A nanobody against a staphylococcal AMP-binding enzyme

A proline in a surface loop is the landmark of this site, with several side chains of the starting binder gathered around it. The target is an AMP-binding enzyme from Staphylococcus, possibly just one domain of it, and the binder is a 116-residue nanobody. Every structure and binding effect described here comes from computation, and none has been measured at the bench.

Target sequence: MTVTLRERDDAGIGQLFVKSPMTFSGYLGEASVNEWIATGDYARIENDVLYLKGRVQDRLIIGGKNVYPAVIEQHLKQRPEIVDVVIVRLPHDKLGELAIALYTGPEQLDIQAVRHWLSSRVSRYEIPSKFIYVATLPYTESGKVSRKMAQTCYERGDYQ

Starting nanobody: QVQLVESGGGLVQPRGSLRLSCAASGFTSSIRYMSWYRQAPGKEREMVSTIVINKDYTNYSDSVKGRFTISRDNAKNTVYLHMNSLKPEDTAVYYCNAATPGGNPWGQGTQVTVSS

Predicted starting complex, target first:
């Protein structure tokens, strides 16, 4: 395996690096050997299985705890009534940040039931503080939800 | 870039049955969920039933629960509304709608008339 984790936290999650094939850089006079390259992802490795946790820039700190939006989104998407979902951040004076879930689907969720369902699957810090039902989300050309654009829309008040 | 065509409407007697079809074409892989709506004369368009694509979720308005069934043939990109125990109050134009990242197109509608 040509991967490693750097700066692992107490849960064993760290920044994922891969070893590149040998290549010459465009630098004058410099020959590169195989280097470790940051993938830009958080991950955990257990029993030689790689578990991706999300993009480094997307990590939240809530009450001093690492919170990975992609993990929360993966859990929520297991629910058949949730079509698309994205976690955005909201600054908070005491907790640092809050996780806000923006979701689409044929109807509004029973929020109490969803929070209860999540409580057995994620930590209390990973349960979104608010769920906002939206008509549509901003999508990339590939049809995936853009967290960056959703964050921008949220900040300017598009989702109330 | 998704087009919807409804069919199967017509005139039916009370307690009769009809099957509506909504054929999707274009970028059908983008469809997240499909819904039937209806609009009776002088009334607002209302949701009848919804099916989420590739998930185990269907939904019905209270007025049709137990009488109507929504289903999908994935191979044909077609959603059906099986209407049983029809009543005069079911008389309406029935519209198909698809939810996609690029928009929520409507079909042209199909008339269902339940005689009194």

Numbering runs sequentially along each chain rather than following an antibody scheme. The proline is target P106, and binder Y33 in CDR1 and T50, V52 and Y57 in CDR2 all lie against it. Nearby, binder R32 and V52 touch target V83, and binder K55 reaches the target's K77 to I82 stretch. From CDR3, binder P101 meets target Y139. Each step makes one or more substitutions in the incumbent, the best design so far, and is judged against it.

Step 1. Y57D changes a CDR2 tyrosine that lies against target P80, E81 and P106 and hydrogen bonds to E107. Placed in the incumbent, it seems highly unfavorable to predicted binding. The variant has no reliable bound arrangement, so there are no new contacts to read. Aspartate probably offers too little surface for the prolines, and it brings a negative charge near the target's glutamates.

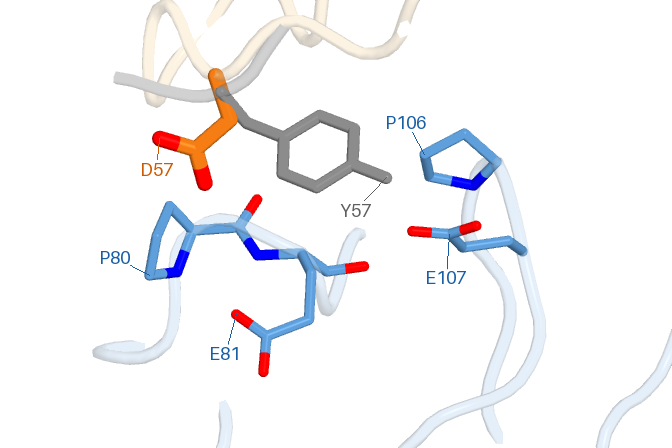
Y57D laid onto the earlier design's pose near target P80, E81, P106 and E107, with the old side chain gray, the new one orange and target residues blue. These views use one predicted model apiece and draw its polar contacts as dashes; the discussion ignores those that don't recur across predictions.

Step 2. R32Y+V52I+P101V alters all three CDRs. Binder R32 touches target V83, forms a salt bridge with D84 and hydrogen bonds to the G143 backbone; V52 contacts V83 and P106, and P101 contacts Y139. Predicted affinity turns out far lower. The complex cannot be placed with confidence. Lost polar bonds at 32 or crowding at 52 could contribute, but the substitutions cannot be separated.

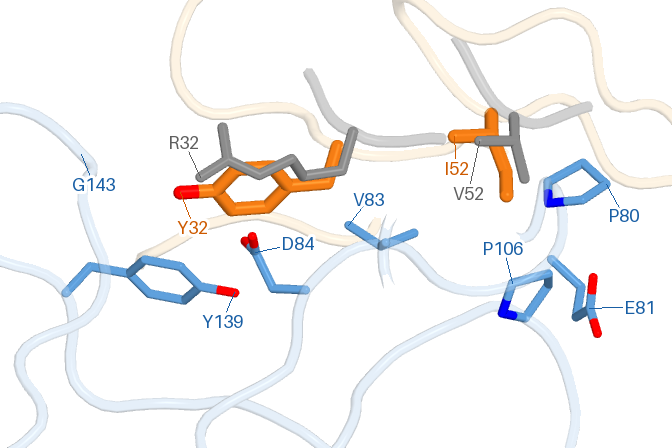
R32Y and V52I, with target residues including V83, D84, P106 and G143.

Step 3. Y33W enlarges a CDR1 ring that rests on target V83, G105 and P106 and hydrogen bonds to the G105 backbone. In the model, it appears to enhance binding, and the variant becomes the incumbent. Tryptophan keeps the same neighbors but gives up the hydrogen bond. Glycine has no side chain to get in the way, and the broader ring probably covers this patch well enough to outweigh that loss.

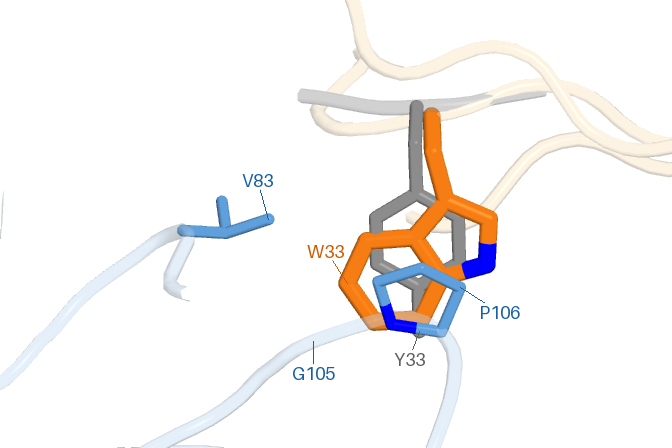
Y33W beside target V83, G105 and P106.

Step 4. R32L+D56I+Y57H replaces the binder arginine paired with target D84, an aspartate that only grazes P80, and the tyrosine spanning P80, E81, P106 and E107. The predicted interaction suffers badly. No dependable pose emerges. Histidine is aromatic but shorter than tyrosine and may not reach E107, although any of the substitutions could share the blame.

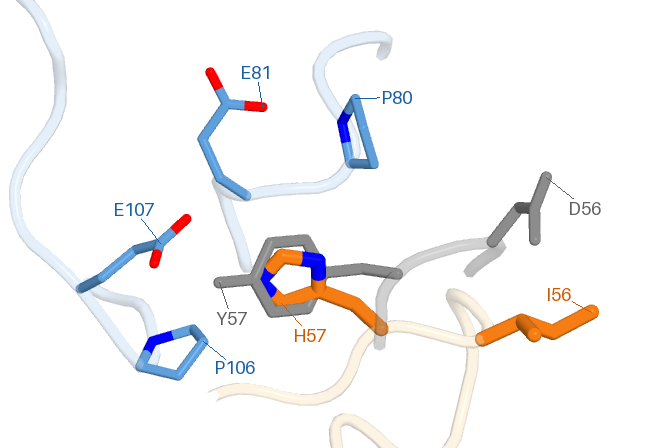
Y57H and D56I near target P80, E81, P106 and E107.

Step 5. Y57N puts a neutral amide in place of the ring between target P80 and P106 and its bond to E107. Against the incumbent, the computed outcome is strongly negative for binding. Again the binder finds no convincing placement. Since asparagine resembles aspartate without the charge, repulsion is unlikely to be the whole explanation for step 1; the missing ring and reach are the common factors.

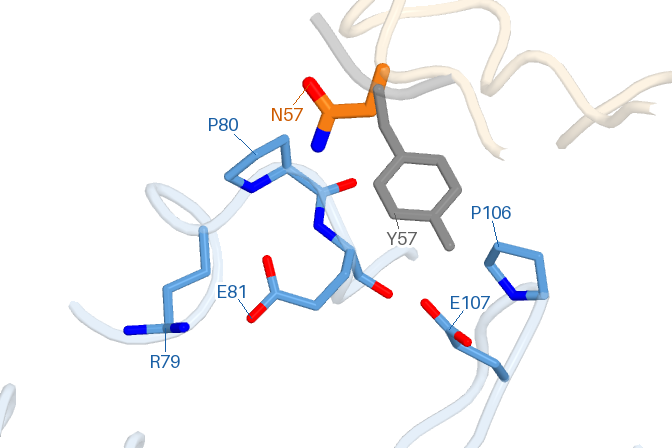
Y57N laid onto the earlier design's pose, with target R79, P80, E81, P106 and E107.

Step 6. R32F+W33Y+N54R removes the binder arginine that engages target V83, D84 and G143, returns the ring over V83, G105 and P106 to tyrosine, and changes a CDR2 asparagine with no steady target contact. The combination seems very unfavorable to modeled binding. F32 touches V83 and Y139 but makes none of the arginine's polar bonds. Y33 regains the G105 hydrogen bond but does not contact V83, R54 finds no lasting partner, and binder N59 gains a hydrogen bond to E107. Undoing step 3 probably accounts for part of the loss, and the change at 32 may add to it.

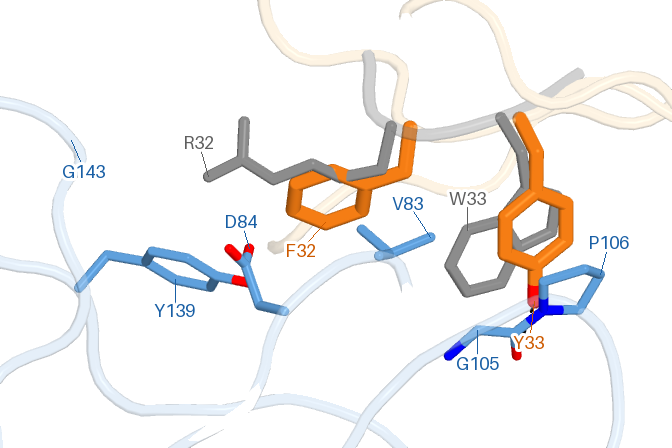
W33Y and R32F, with target V83, D84, G105, P106, Y139 and G143.

Step 7. Y57K puts a positive charge where the binder tyrosine meets target P80, E81, P106 and E107. Computed affinity comes out much lower. No trustworthy complex is obtained. Lysine might look a natural partner for the glutamates, but a flexible charged chain apparently cannot stand in for a flat ring against the prolines.

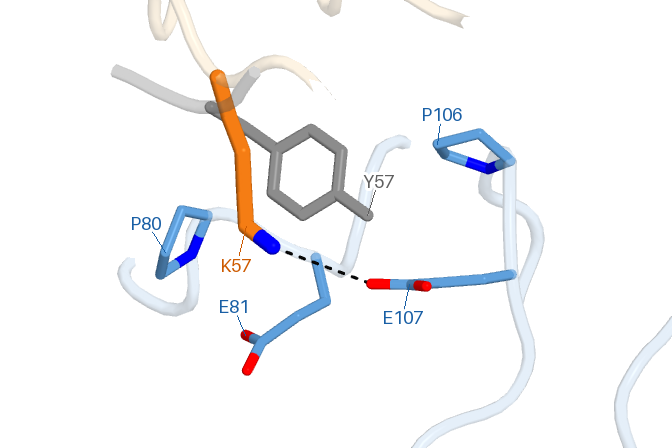
Y57K with target P80, E81, P106 and E107.

Step 8. Y57V sets a small hydrophobic side chain in place of the same tyrosine, with its proline contacts and E107 hydrogen bond. As modeled, it severely impairs binding. The pose is again uncertain. Hydrophobicity alone seems insufficient, presumably because valine is too short to span the target's loops and has no hydrogen bond donor on its side chain.

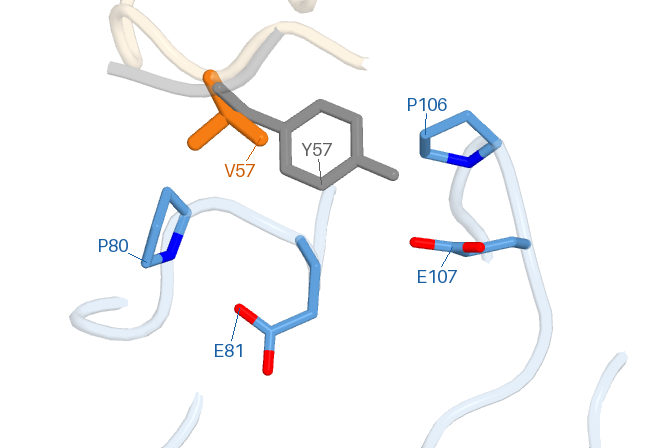
Y57V laid onto the earlier design's pose, with target P80, E81, P106 and E107.

Step 9. P101R changes the CDR3 proline that leans against target Y139. The predicted interaction benefits, and this variant takes over as incumbent. Arginine keeps the Y139 contact and extends to G143. The likely advantage is a long side chain that can lie along the aromatic ring while bringing a polar tip toward the target backbone.

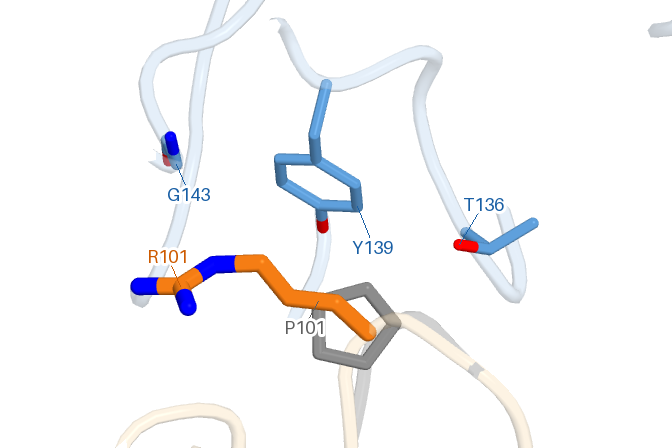
P101R near target T136, Y139 and G143.

Step 10. R32L+M34V+A99R replaces binder R32, which in this incumbent touches target V83 and pairs with D84, along with M34 in CDR1 and A99 in CDR3, neither in steady contact with the target. The computed outcome is positive for binding, and all three substitutions are carried forward. L32 keeps the V83 contact without the salt bridge, V34 makes no steady contact, and R99 just brushes A135. These contacts do not explain the gain, and no single substitution can claim it. The D84 salt bridge is evidently dispensable here, and R32L, also present in step 4, is tolerated in this setting.

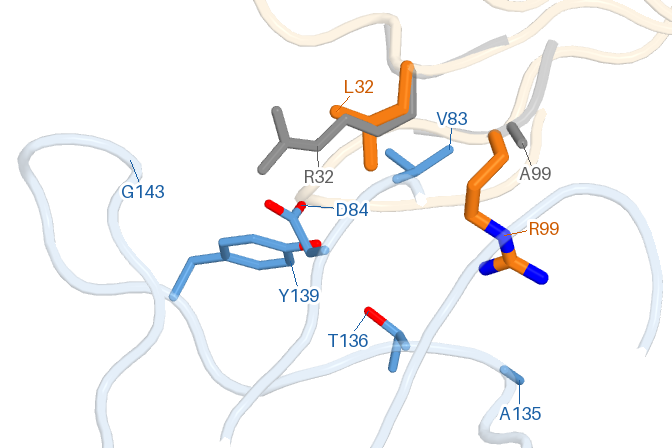
R32L and A99R, with target residues including V83, D84 and A135.

Step 11. K55V replaces a CDR2 lysine that rests against target P80 and hydrogen bonds to the backbone of K77, R79 and I82. In the incumbent, it seems deeply unfavorable to predicted binding. The variant has no well-defined pose. The lysine's amino group probably nests among backbone carbonyls where the target's helix gives way to a loop, and valine has neither the length nor the donor group to do that.

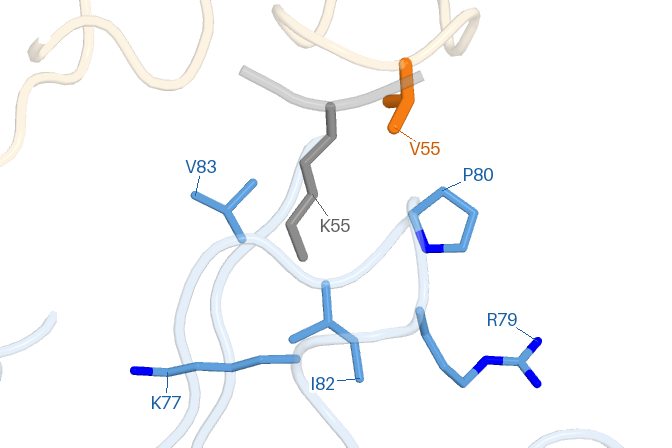
K55V with target K77, R79, P80, I82 and V83.

Step 12. L32F+K55R+Y57T changes the binder leucine on target V83, the lysine bonded to the K77, R79 and I82 backbone, and the tyrosine spanning P80 to E107. Modeled affinity turns out far lower. No credible binding geometry remains. Threonine lacks the ring, as did the earlier single replacements at 57, so it could suffice to explain the result. Whether arginine can serve at 55 stays open.

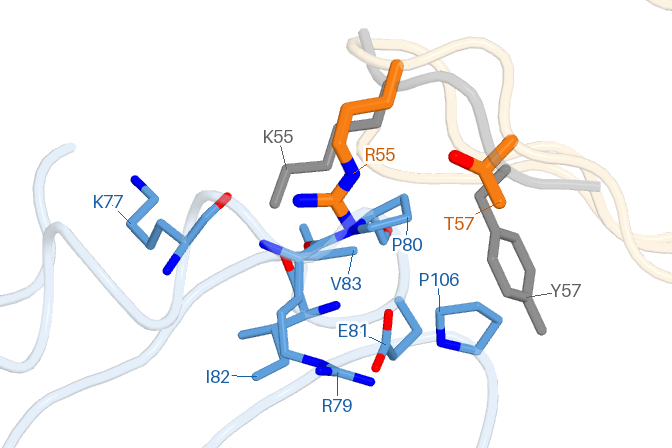
K55R and Y57T laid onto the earlier design's pose, with target residues including K77, R79, P80, I82 and P106.

Step 13. R101L replaces the CDR3 arginine, which in the present incumbent touches target Y139 and G143 and also hydrogen bonds to the G143 backbone. In the calculation it appears to impair binding greatly. Leucine keeps Y139 but loses G143, and a new hydrogen bond from binder R99 to the A135 backbone does not compensate. Proline and leucine both touch Y139 and both trail arginine, which suggests that reaching G143 is what matters.

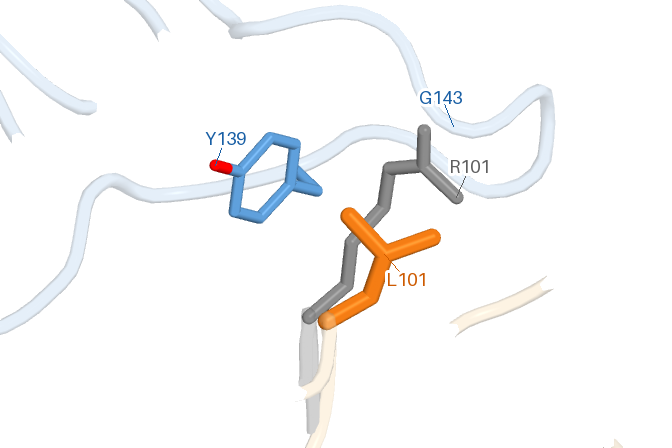
R101L beside target Y139 and G143.

Step 14. W33G removes the binder side chain now covering target V83, T104, G105 and P106. The modeled interaction suffers heavily. The nanobody no longer docks with any confidence. With tryptophan ahead of tyrosine and glycine far behind tryptophan, broad coverage of this patch seems to be the requirement, though glycine may also loosen CDR1.

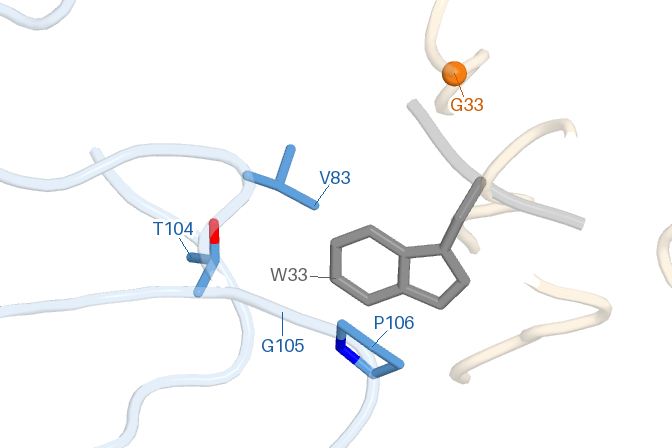
W33G with target V83, T104, G105 and P106.

Step 15. R99Q changes the CDR3 arginine in glancing contact with target A135. The computed outcome is essentially flat for binding, and the incumbent keeps R99. Glutamine makes only light contact with A135 and T136. This looks like a rim position where positive charge is unnecessary, so the arginine's charge is an unlikely source of the gain in step 10.

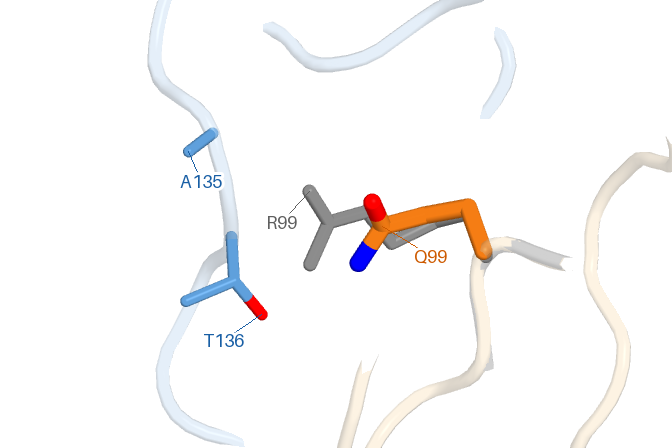
R99Q near target A135 and T136.

Step 16. L32V+Y57W+R99G alters the binder leucine on target V83, the tyrosine against P80, E81, P106 and E107, and the arginine skimming A135. Together they seem strongly unfavorable to predicted binding. V32 still touches V83, and G99 has no steady contact. W57 retains P80 and E81 but loses P106 and E107. Binder W33 also loses V83, and V52 loses V83 and P106, while R101 gains a salt bridge with D84. The bulkier ring may be displacing the center of the interface, but the other substitutions could contribute.

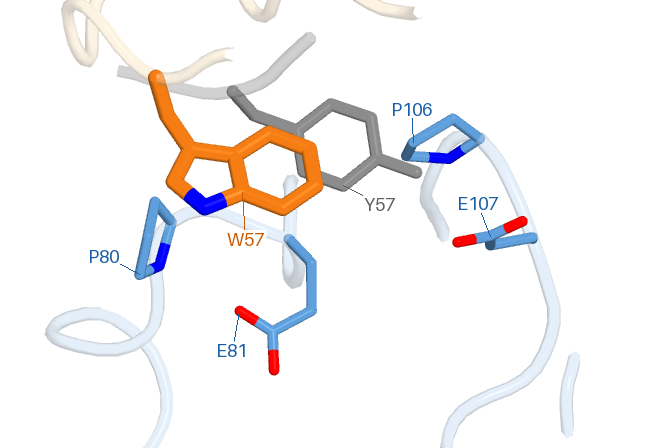
Y57W with target P80, E81, P106 and E107.

Step 17. Y57K returns in the current incumbent, where the binder tyrosine lies against target P80, E81, P106 and E107 and hydrogen bonds to the last. Predicted affinity again turns out much lower. As in step 7, no reliable pose is found, so the intervening changes in CDR1 and CDR3 do not appear to relieve the dependence on this tyrosine.

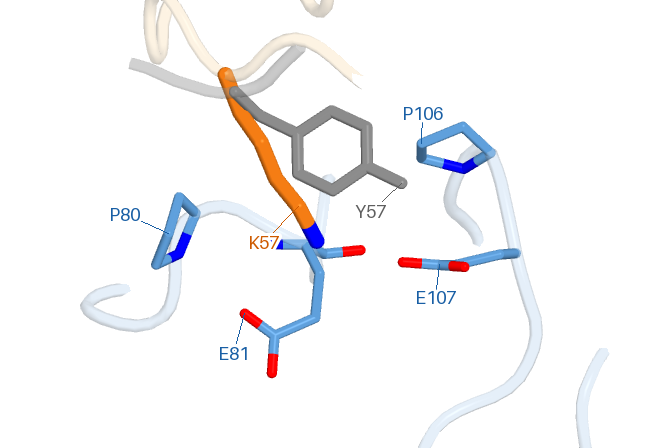
Y57K laid onto the earlier design's pose, with target P80, E81, P106 and E107.

The best design overall is the incumbent from step 10, carrying R32L+Y33W+M34V+A99R+P101R. It is predicted to bind far better than the start, with a confidently modeled interface.

Final nanobody: QVQLVESGGGLVQPRGSLRLSCAASGFTSSILWVSWYRQAPGKEREMVSTIVINKDYTNYSDSVKGRFTISRDNAKNTVYLHMNSLKPEDTAVYYCNARTRGGNPWGQGTQVTVSS

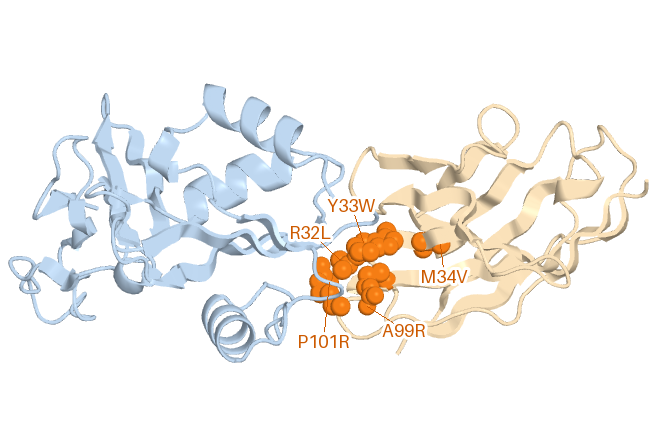
The whole final complex, with the target pale blue, the binder pale orange and side chains that differ from the start as orange spheres.

What the predictions favor for this target is close coverage of V83 and the T104 to P106 stretch, flanked by well-placed hydrogen bond donors. At binder 33 they favor tryptophan, supported by L32 against target V83, V52 against V83 and P106, and T50 against P106. At binder 57 they favor tyrosine, whose ring spans target P80 and P106 while it bonds to E107. Binder 55 is best left as lysine, engaging the backbone of target K77, R79 and I82, and 101 does best as arginine, lying along Y139 and reaching the G143 backbone. Binder 99 accepts glutamine about as well as arginine, and a salt bridge to target D84 is optional. The changes to avoid are stripping the ring from 33, putting short hydrophobic side chains at 55 or 101, and replacing the tyrosine at 57, even with a charge that looks complementary.